# Two helices against a sheet: designing for TATA box-binding protein-like 1

How does a helical protein grip a sheet that mixes greasy side chains with polar and positively charged ones? Covering hydrocarbon is generally rewarding, but a polar group stripped of water needs a new partner. That is the problem posed by our target, human TATA box-binding protein-like 1.

Here is the target: MDADSDVALDILITNVVCVFRTRCHLNLRKIALEGANVIYKRDVGKVLMKLRKPRITATIWSSGKIICTGATSEEEAKFGARRLARSLQKLGFQVIFTDFKVVNVLAVCNMPFEIRLPEFTKNNRPHASYEPELHPAVCYRIKSLRATLQIFSTGSITVTGPNVKAVATAVEQIYPFVFESRKEIL

And here is our starting minibinder, 70 residues long: SEQRLAELQEAINDYHLYIGYYQQGLIELKNDDSPDAIKRKAELRASLEESEKRFQKAAEDFFDEEERLQ

Structure prediction before any mutation:
């Protein structure tokens, strides 16, 4: 294997979704009035709060349940969640940072070749499904990894799964199959 | 429970799939202002918004179940 070819499989984590709990009730009106970068969705009983360092968006329920999106690594997600928890402590809430869990990761990987999707789908049943009238990508499921890949004819591949390891493994497993159906450049 | 966590993960997976469709659709329709392209962009956006609503509902269900078990 050529060491330079390993760079061709750059996997970019574009979104990490995580959850955690504060173990205390949160006064949403107080967060909206005294917090920074907050939008209060009174009609649905939640607060949207944005942090810049790291760049994450938190959805906050009065029960103390919090969902964070936007981080680009699992480490950044946890760091951002802890930082959010500290900001709530500074507002006077008795926050205990608990039950942190990464629940999903989105990644992209661009192949250096285009892909013949009908051929790929034929060769990879029943894992691959392709309904181009509905969606322009092959949907490929790897049940053991709980991962789903979207494979576009351009060579763009999106991957969603429970953690970074699953996403990375999914890309590694799919590579020889998409390579087999690559469009040749003459 | 494991059931509710799996349902949340599935809803997030769907949401991420629709992000992919939307972003790729914007690339394909770059500089296309035809009525068909406008309609397709709106349909992709609507599907993405619907998937986000399902994700938020699954999150609420997941946390409500955990509170009942506590």
């Amino acid at each position: 294997m050529d060491a330079d070819s390993d760079v061709a499989l750059d996997i970019l984590i574009t979104n990490v979704v995580c959850v955690f709990r504060t173990r205390c009730h949160l006064n949403l009106r107080k967060i909206a009035l005294e917090g920074a970068n907050v939008i209060y969705k009174r009609d649905v009983g939640k607060v949207l709060m944005k942090l810049r360092k790291p760049r994450i968006t938190a959805t906050i329920w009065s029960s103390g349940k919090i969902i964070c999106t936007g981080a680009t690594s699992e480490e950044e997600a946890k760091f951002g969640a802890r930082r959010l928890a500290r900001s709530l402590q500074k507002l006077g809430f008795q926050v205990i940072f608990t039950d942190f869990k990464v629940v999903n990761v989105l990644a992209v990987c661009n192949m250096p070749f285009e892909i013949r999707l009908p051929e790929f789908t034929k060769n990879n049943r029943p894992h691959a499904s392709y309904e181009p009238e509905l969606h322009p990508a092959v949907c490929y499921r790897i049940k053991s990894l709980r991962a789903t890949l979207q494979i576009f004819s351009t060579g763009s591949i999106t991957v969603t799964g429970p953690n970074v390891k699953a996403v990375a493994t999914a890309v590694e497993q799919i590579y020889p199959f998409v390579f087999e159906s690559r469009k040749e450049i003459l | 429970s494991e059931q509710r966590l799996a349902e949340l993960q599935e809803a997030i997976n769907d949401y991420h799939l629709y992000i992919g469709y939307y972003q790729q659709g914007l690339i394909e329709l770059k500089n296309d202002d035809s009525p068909d392209a406008i309609k397709r962009k709106a349909e992709l956006r609507a599907s993405l918004e619907e998937s986000e609503k399902r994700f938020q509902k699954a999150a609420e269900d997941f946390f409500d179940e955990e509170e009942r078990l506590q």

Every structure and binding outcome we discuss is computed from modelled interfaces rather than measured. Each trial makes replacements in the best binder so far, the parent sequence, and is judged against it.

## The start of the first helix and the end of the second

Trial 1. Introduced into this binder, p.Gln9Arg is a predicted improvement for binding. On the first helix, glutamine hydrogen-bonds to target Arg146. Arginine instead bonds to the backbone of target Val103 and lies against Arg146 and Pro162. Its reach may offset the nearby like charge here, and we keep it.

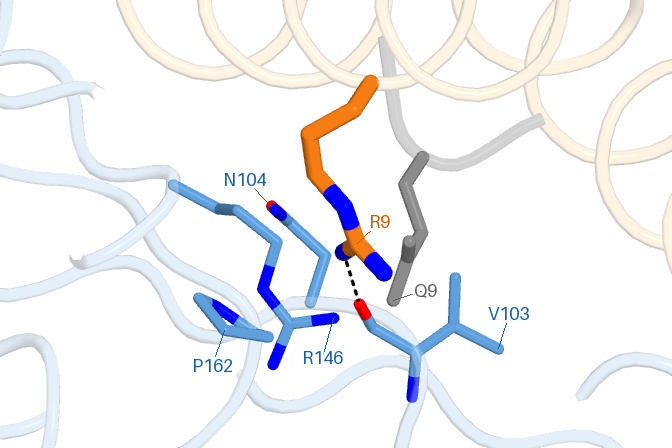
Here is p.Gln9Arg, old side chain gray and new orange, with target Val103, Arg146 and Pro162 in blue. These views use one predicted model apiece and draw its polar contacts as dashes; some don't hold up in repeat predictions, and the text doesn't count them.

Trial 2. With p.Phe63Leu, predicted binding improves. On the second helix, phenylalanine touches target Val19, Arg21 and Lys65. Leucine retains Val19 and exchanges the charged neighbors for Ile67, plausibly a better match for hydrocarbon. It joins the parent sequence.

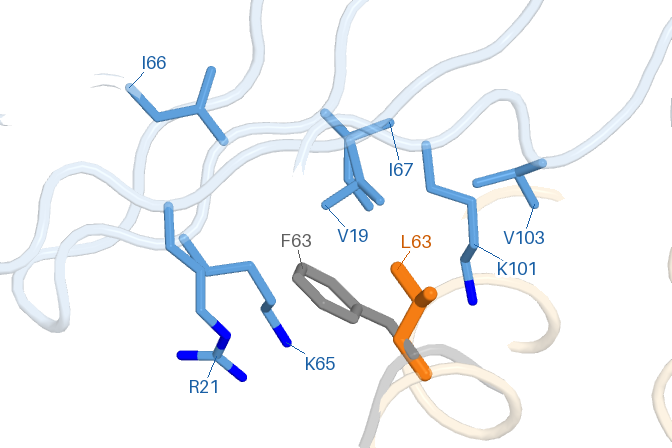
This is p.Phe63Leu among target Val19, Arg21, Lys65 and Ile67.

Trial 3. For p.Glu10Gln, the computed binding verdict is unfavorable. Both side chains rest against target Arg141, so the likely cost is removing a negative charge beside a positive one. The binder keeps Glu10.

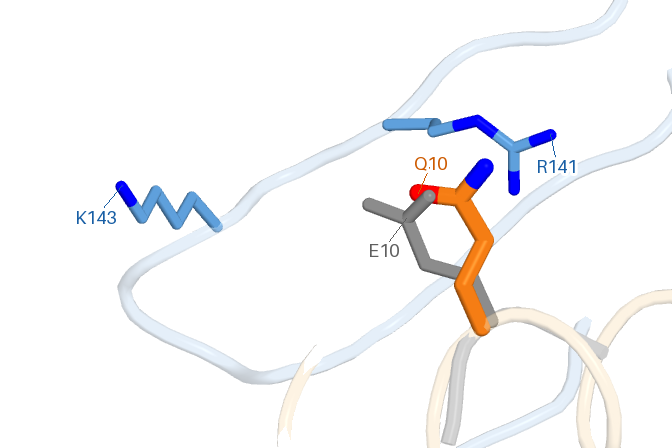
We see p.Glu10Gln beside target Arg141 and Lys143.

## Across the face of the sheet

Trial 4. Introduced together, p.Gly20Tyr, p.Tyr21Gln, p.Gln56Trp and p.Leu63Val are a large setback for predicted binding. In the parent sequence, Tyr21 meets target His135, Pro136 and Phe152, while binder positions 20 and 56 only graze the surface. The variant cannot be placed reliably, so we discard it without identifying a culprit.

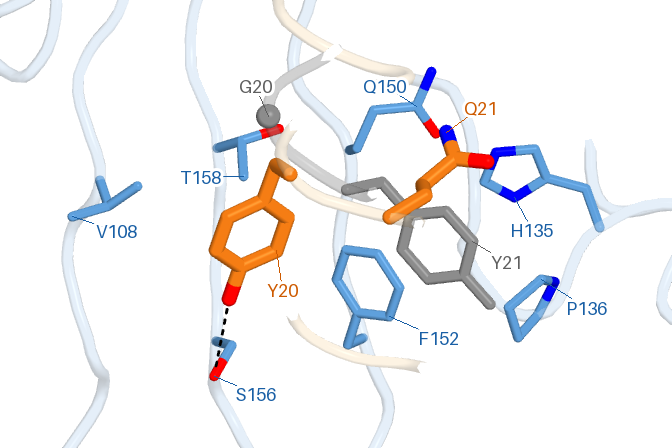
Here are p.Tyr21Gln and p.Gly20Tyr with target Val108, His135, Pro136 and Phe152.

Trial 5. With p.Gln56Val, modelled binding improves. Glutamine skims target Lys46, Thr59, Trp61 and Ile67, whereas valine settles against Trp61. A compact hydrophobic group probably suits that ring better than a flexible amide, and we carry it forward.

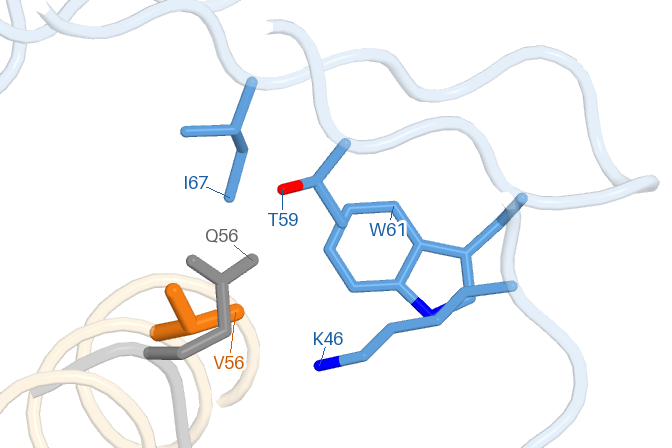
This is p.Gln56Val near target Lys46, Thr59, Trp61 and Ile67.

Trial 6. Looking at p.Leu17Gly, p.Gly20Tyr, p.Tyr22His and p.Ser47Gly, we get a slightly favorable binding prediction. Removing leucine gives up packing around target Thr148, Gln150 and Thr160, while the new tyrosine covers target Thr14, Leu106, Val108 and Thr158. Binder positions 22 and 47 make no lasting contact before or after. The ring may repay the lost packing, but no replacement is isolated. All four enter the parent sequence.

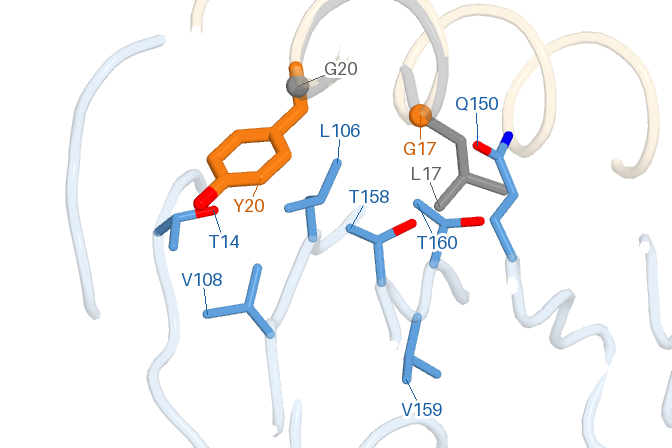
We see p.Leu17Gly and p.Gly20Tyr with target Thr14, Leu106, Val108, Gln150 and Thr158.

Trial 7. Introduced into this binder, p.Asn13Ser is a predicted setback. Asparagine hydrogen-bonds to target Asn104, Thr148, Thr160 and the Arg146 backbone. Serine preserves the bonds to Asn104 and Thr160 but seems too short to span the rest, so asparagine stays.

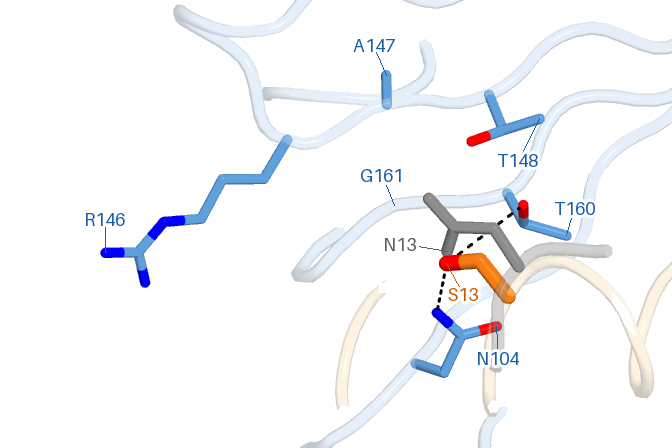
Here is p.Asn13Ser among target Asn104, Arg146, Thr148 and Thr160.

Trial 8. With p.Val56Trp, predicted binding weakens sharply. Valine sits against target Trp61, but the tryptophan variant yields no trustworthy arrangement. With no new contacts to examine, the cause remains open, and we retain valine.

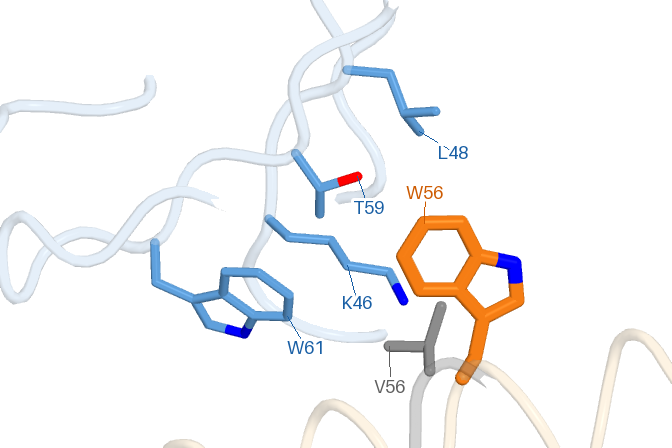
This is p.Val56Trp near target Lys46, Leu48, Thr59 and Trp61.

Trial 9. For p.Ile38Val, p.Val56Trp and p.Lys57Ala, the computed verdict is strongly unfavorable. Of these second-helix positions, only 56 steadily touches the target in the parent sequence. Again the complex is too uncertain to interpret, and nothing is kept.

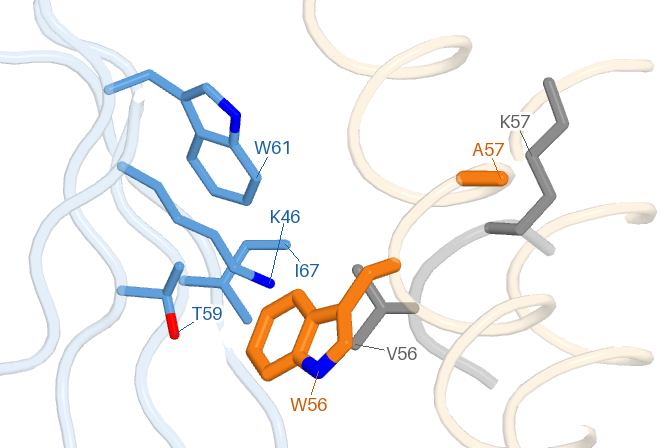
We see p.Val56Trp and p.Lys57Ala with target Lys46, Thr59, Trp61 and Ile67.

## The polar center and the charged rim

Trial 10. Introduced together, p.His16Met, p.Tyr18Thr and p.Glu66Trp are a major predicted setback. Methionine offers packing but loses histidine's hydrogen bonds to target Asn15 and Asn104. Threonine gives up tyrosine's contacts with target His135 and Gln150. Tryptophan touches target Asp99 and Lys101 but sacrifices the salt bridge to that lysine. Any of these losses could matter, and we drop the set.

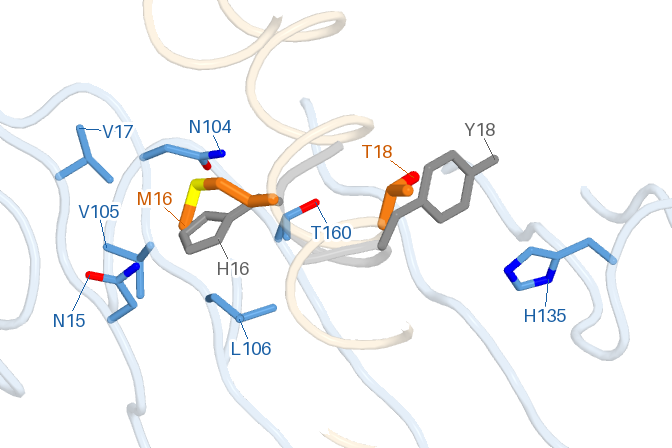
Here are p.His16Met and p.Tyr18Thr with target Asn15, Asn104, Leu106 and His135.

Trial 11. With p.Glu67Tyr, predicted binding holds about steady. The salt bridge to target Arg21 disappears, and tyrosine finds no stable partner. Binder Asp64 gains a bridge to target Lys65, which may compensate. The parent sequence stands.

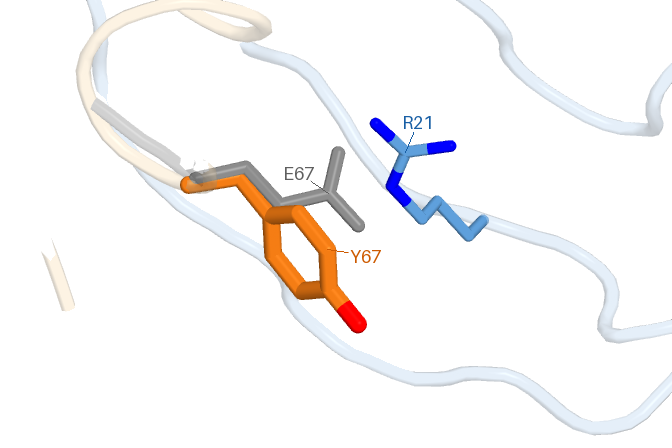
This is p.Glu67Tyr beside target Arg21.

Trial 12. Looking at p.Asn13His, p.Asp14Tyr and p.His16Val, we get a strongly unfavorable prediction. The new histidine misses target Thr148, tyrosine forfeits aspartate's salt bridge to target Arg141, and valine cannot hydrogen-bond to target Asn15 or Asn104. Lost polar pairing probably hurts, though we cannot divide the blame. None is retained.

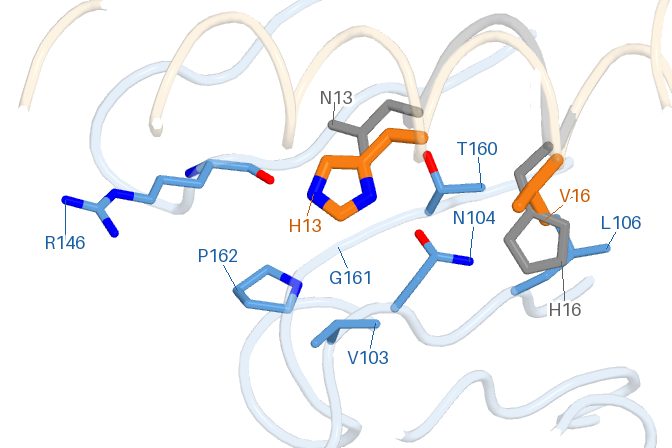
We see p.Asn13His and p.His16Val among target Asn104, Leu106, Arg146 and Thr160.

Trial 13. Introduced alone, p.Asn13Tyr is a large setback for modelled binding. The ring lies against target Asn104, Arg146, Thr160, Gly161 and Pro162, but asparagine's side-chain hydrogen bonds are gone. Broader packing apparently cannot pay for them, so we keep asparagine.

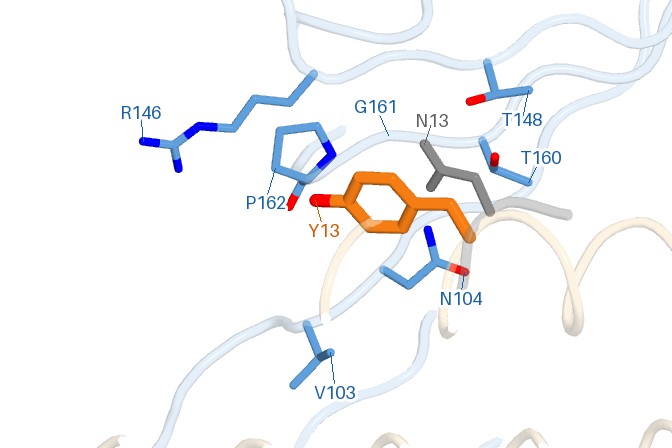
Here is p.Asn13Tyr with target Asn104, Arg146, Thr148, Thr160 and Pro162.

Trial 14. With p.Tyr20Gly, p.His22Tyr, p.Val56Trp and p.Leu63Phe, predicted binding weakens greatly. Glycine uncovers the patch around target Leu106 and Val108, and the new tyrosine only brushes target His135. Tryptophan meets target Thr59, Ile67 and Thr69 in place of Trp61, while phenylalanine returns to target Arg21 and Lys65. Undoing earlier accepted replacements may contribute, and the set is discarded.

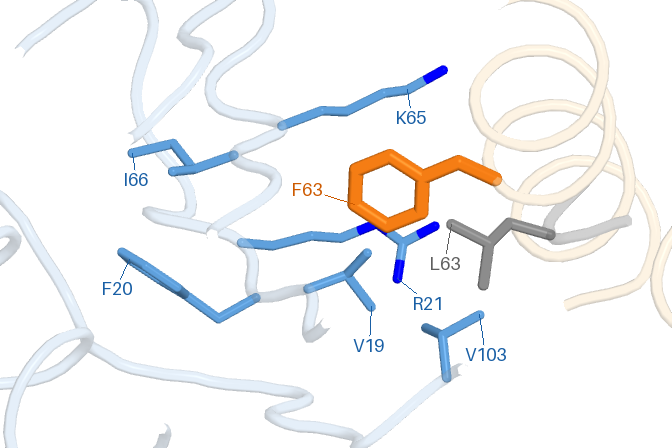
This is p.Leu63Phe near target Val19, Arg21 and Lys65.

Trial 15. For p.Asn13Gln, p.His16Asn and p.Tyr21Gln, the computed verdict is strongly unfavorable. Binder Gln13 still bonds to the target's Arg146 backbone, but no longer to Asn104, Thr148 or Thr160. Binder Asn16 preserves histidine's hydrogen bonds with less packing, and Gln21 loses target His135 and Pro136. This suggests that shape matters alongside polarity. The parent sequence is unchanged.

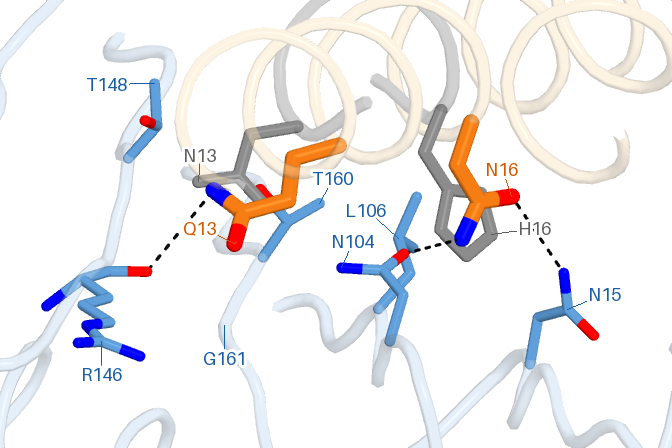
We see p.Asn13Gln and p.His16Asn with target Asn15, Asn104, Thr148 and Thr160.

## The flanks of the interface

Trial 16. Introduced into this binder, p.Arg9Gln is roughly neutral for predicted binding. Glutamine still leans on target Arg146, although the contacts with target Val103 and Pro162 go. Arginine stays, but its earlier advantage seems to depend on the surrounding sequence.

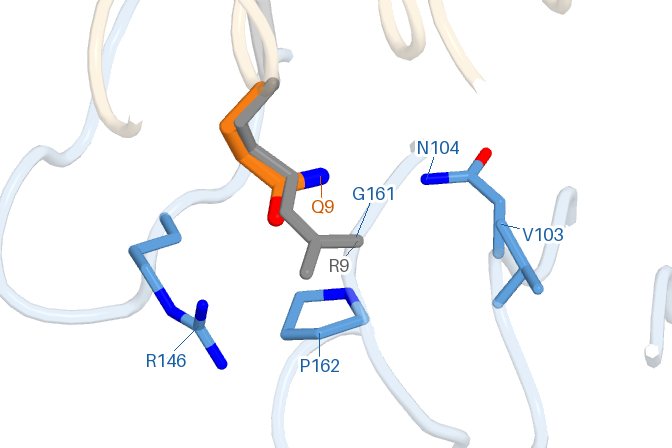
Here is p.Arg9Gln beside target Val103, Arg146 and Pro162.

Trial 17. With p.Glu66Ser, modelled binding weakens slightly. Glutamate forms a salt bridge with target Lys101, whereas the short, uncharged serine makes no persistent contact. We infer a modest contribution from that pair and retain glutamate.

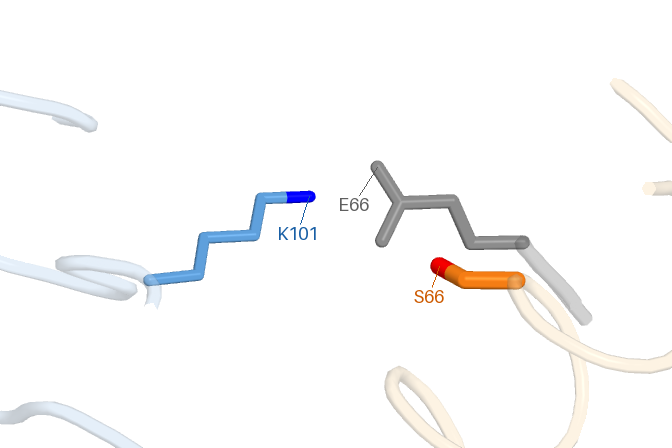
This is p.Glu66Ser beside target Lys101.

Trial 18. Looking at p.Ile27Glu, p.Glu28Lys and p.Val56Trp, we get a slightly favorable prediction. Tryptophan trades valine's contact with target Trp61 for Thr59, Ile67 and Thr69, and binder Leu63 regains target Ile67. Binder positions 27 and 28 have no steady target partner before or after. Because tryptophan alone fares badly in this same parent sequence, one or both companions apparently help accommodate it, though the contacts do not explain how. All three are kept.

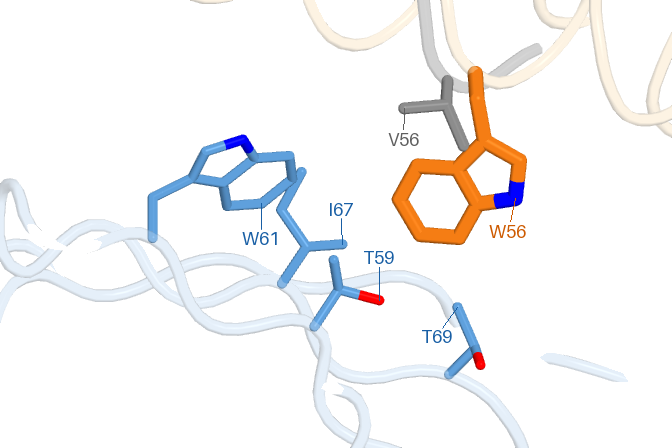
We see p.Val56Trp with target Thr59, Trp61, Ile67 and Thr69.

## The whole interface

That trial gives our best design, predicted to bind far better than the starting one: SEQRLAELREAINDYHGYIYYHQQGLEKLKNDDSPDAIKRKAELRAGLEESEKRFWKAAEDFLDEEERLQ

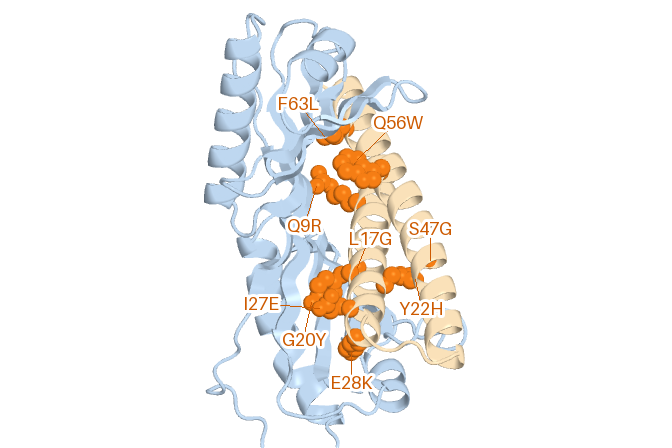
The whole final complex shows the target in pale blue, the binder in pale orange, and side chains that differ from the start as orange spheres.

So what does this target want? At the polar center, the predictions favor binder Asn13, whose amide links target Asn104, Thr148, Thr160 and the Arg146 backbone. Beside it, binder His16 pairs with target Asn15 and Asn104, and tyrosines at binder positions 18, 20 and 21 cover the surface around target Leu106, His135 and Phe152, though these four positions are tested only in combinations.

On the second helix, the predictions prefer leucine to phenylalanine at 63, and a hydrophobic side chain at 56: valine, or tryptophan when accompanied by binder Glu27 and Lys28. They also favor glutamates at binder positions 10 and 66, facing target Arg141 and Lys101, while positions 9 and 67 look more forgiving. What they discourage is neutralizing those two glutamates, introducing tryptophan at 56 on its own, and exchanging binder Asn13 for something shorter or bulkier that breaks up its hydrogen bonds.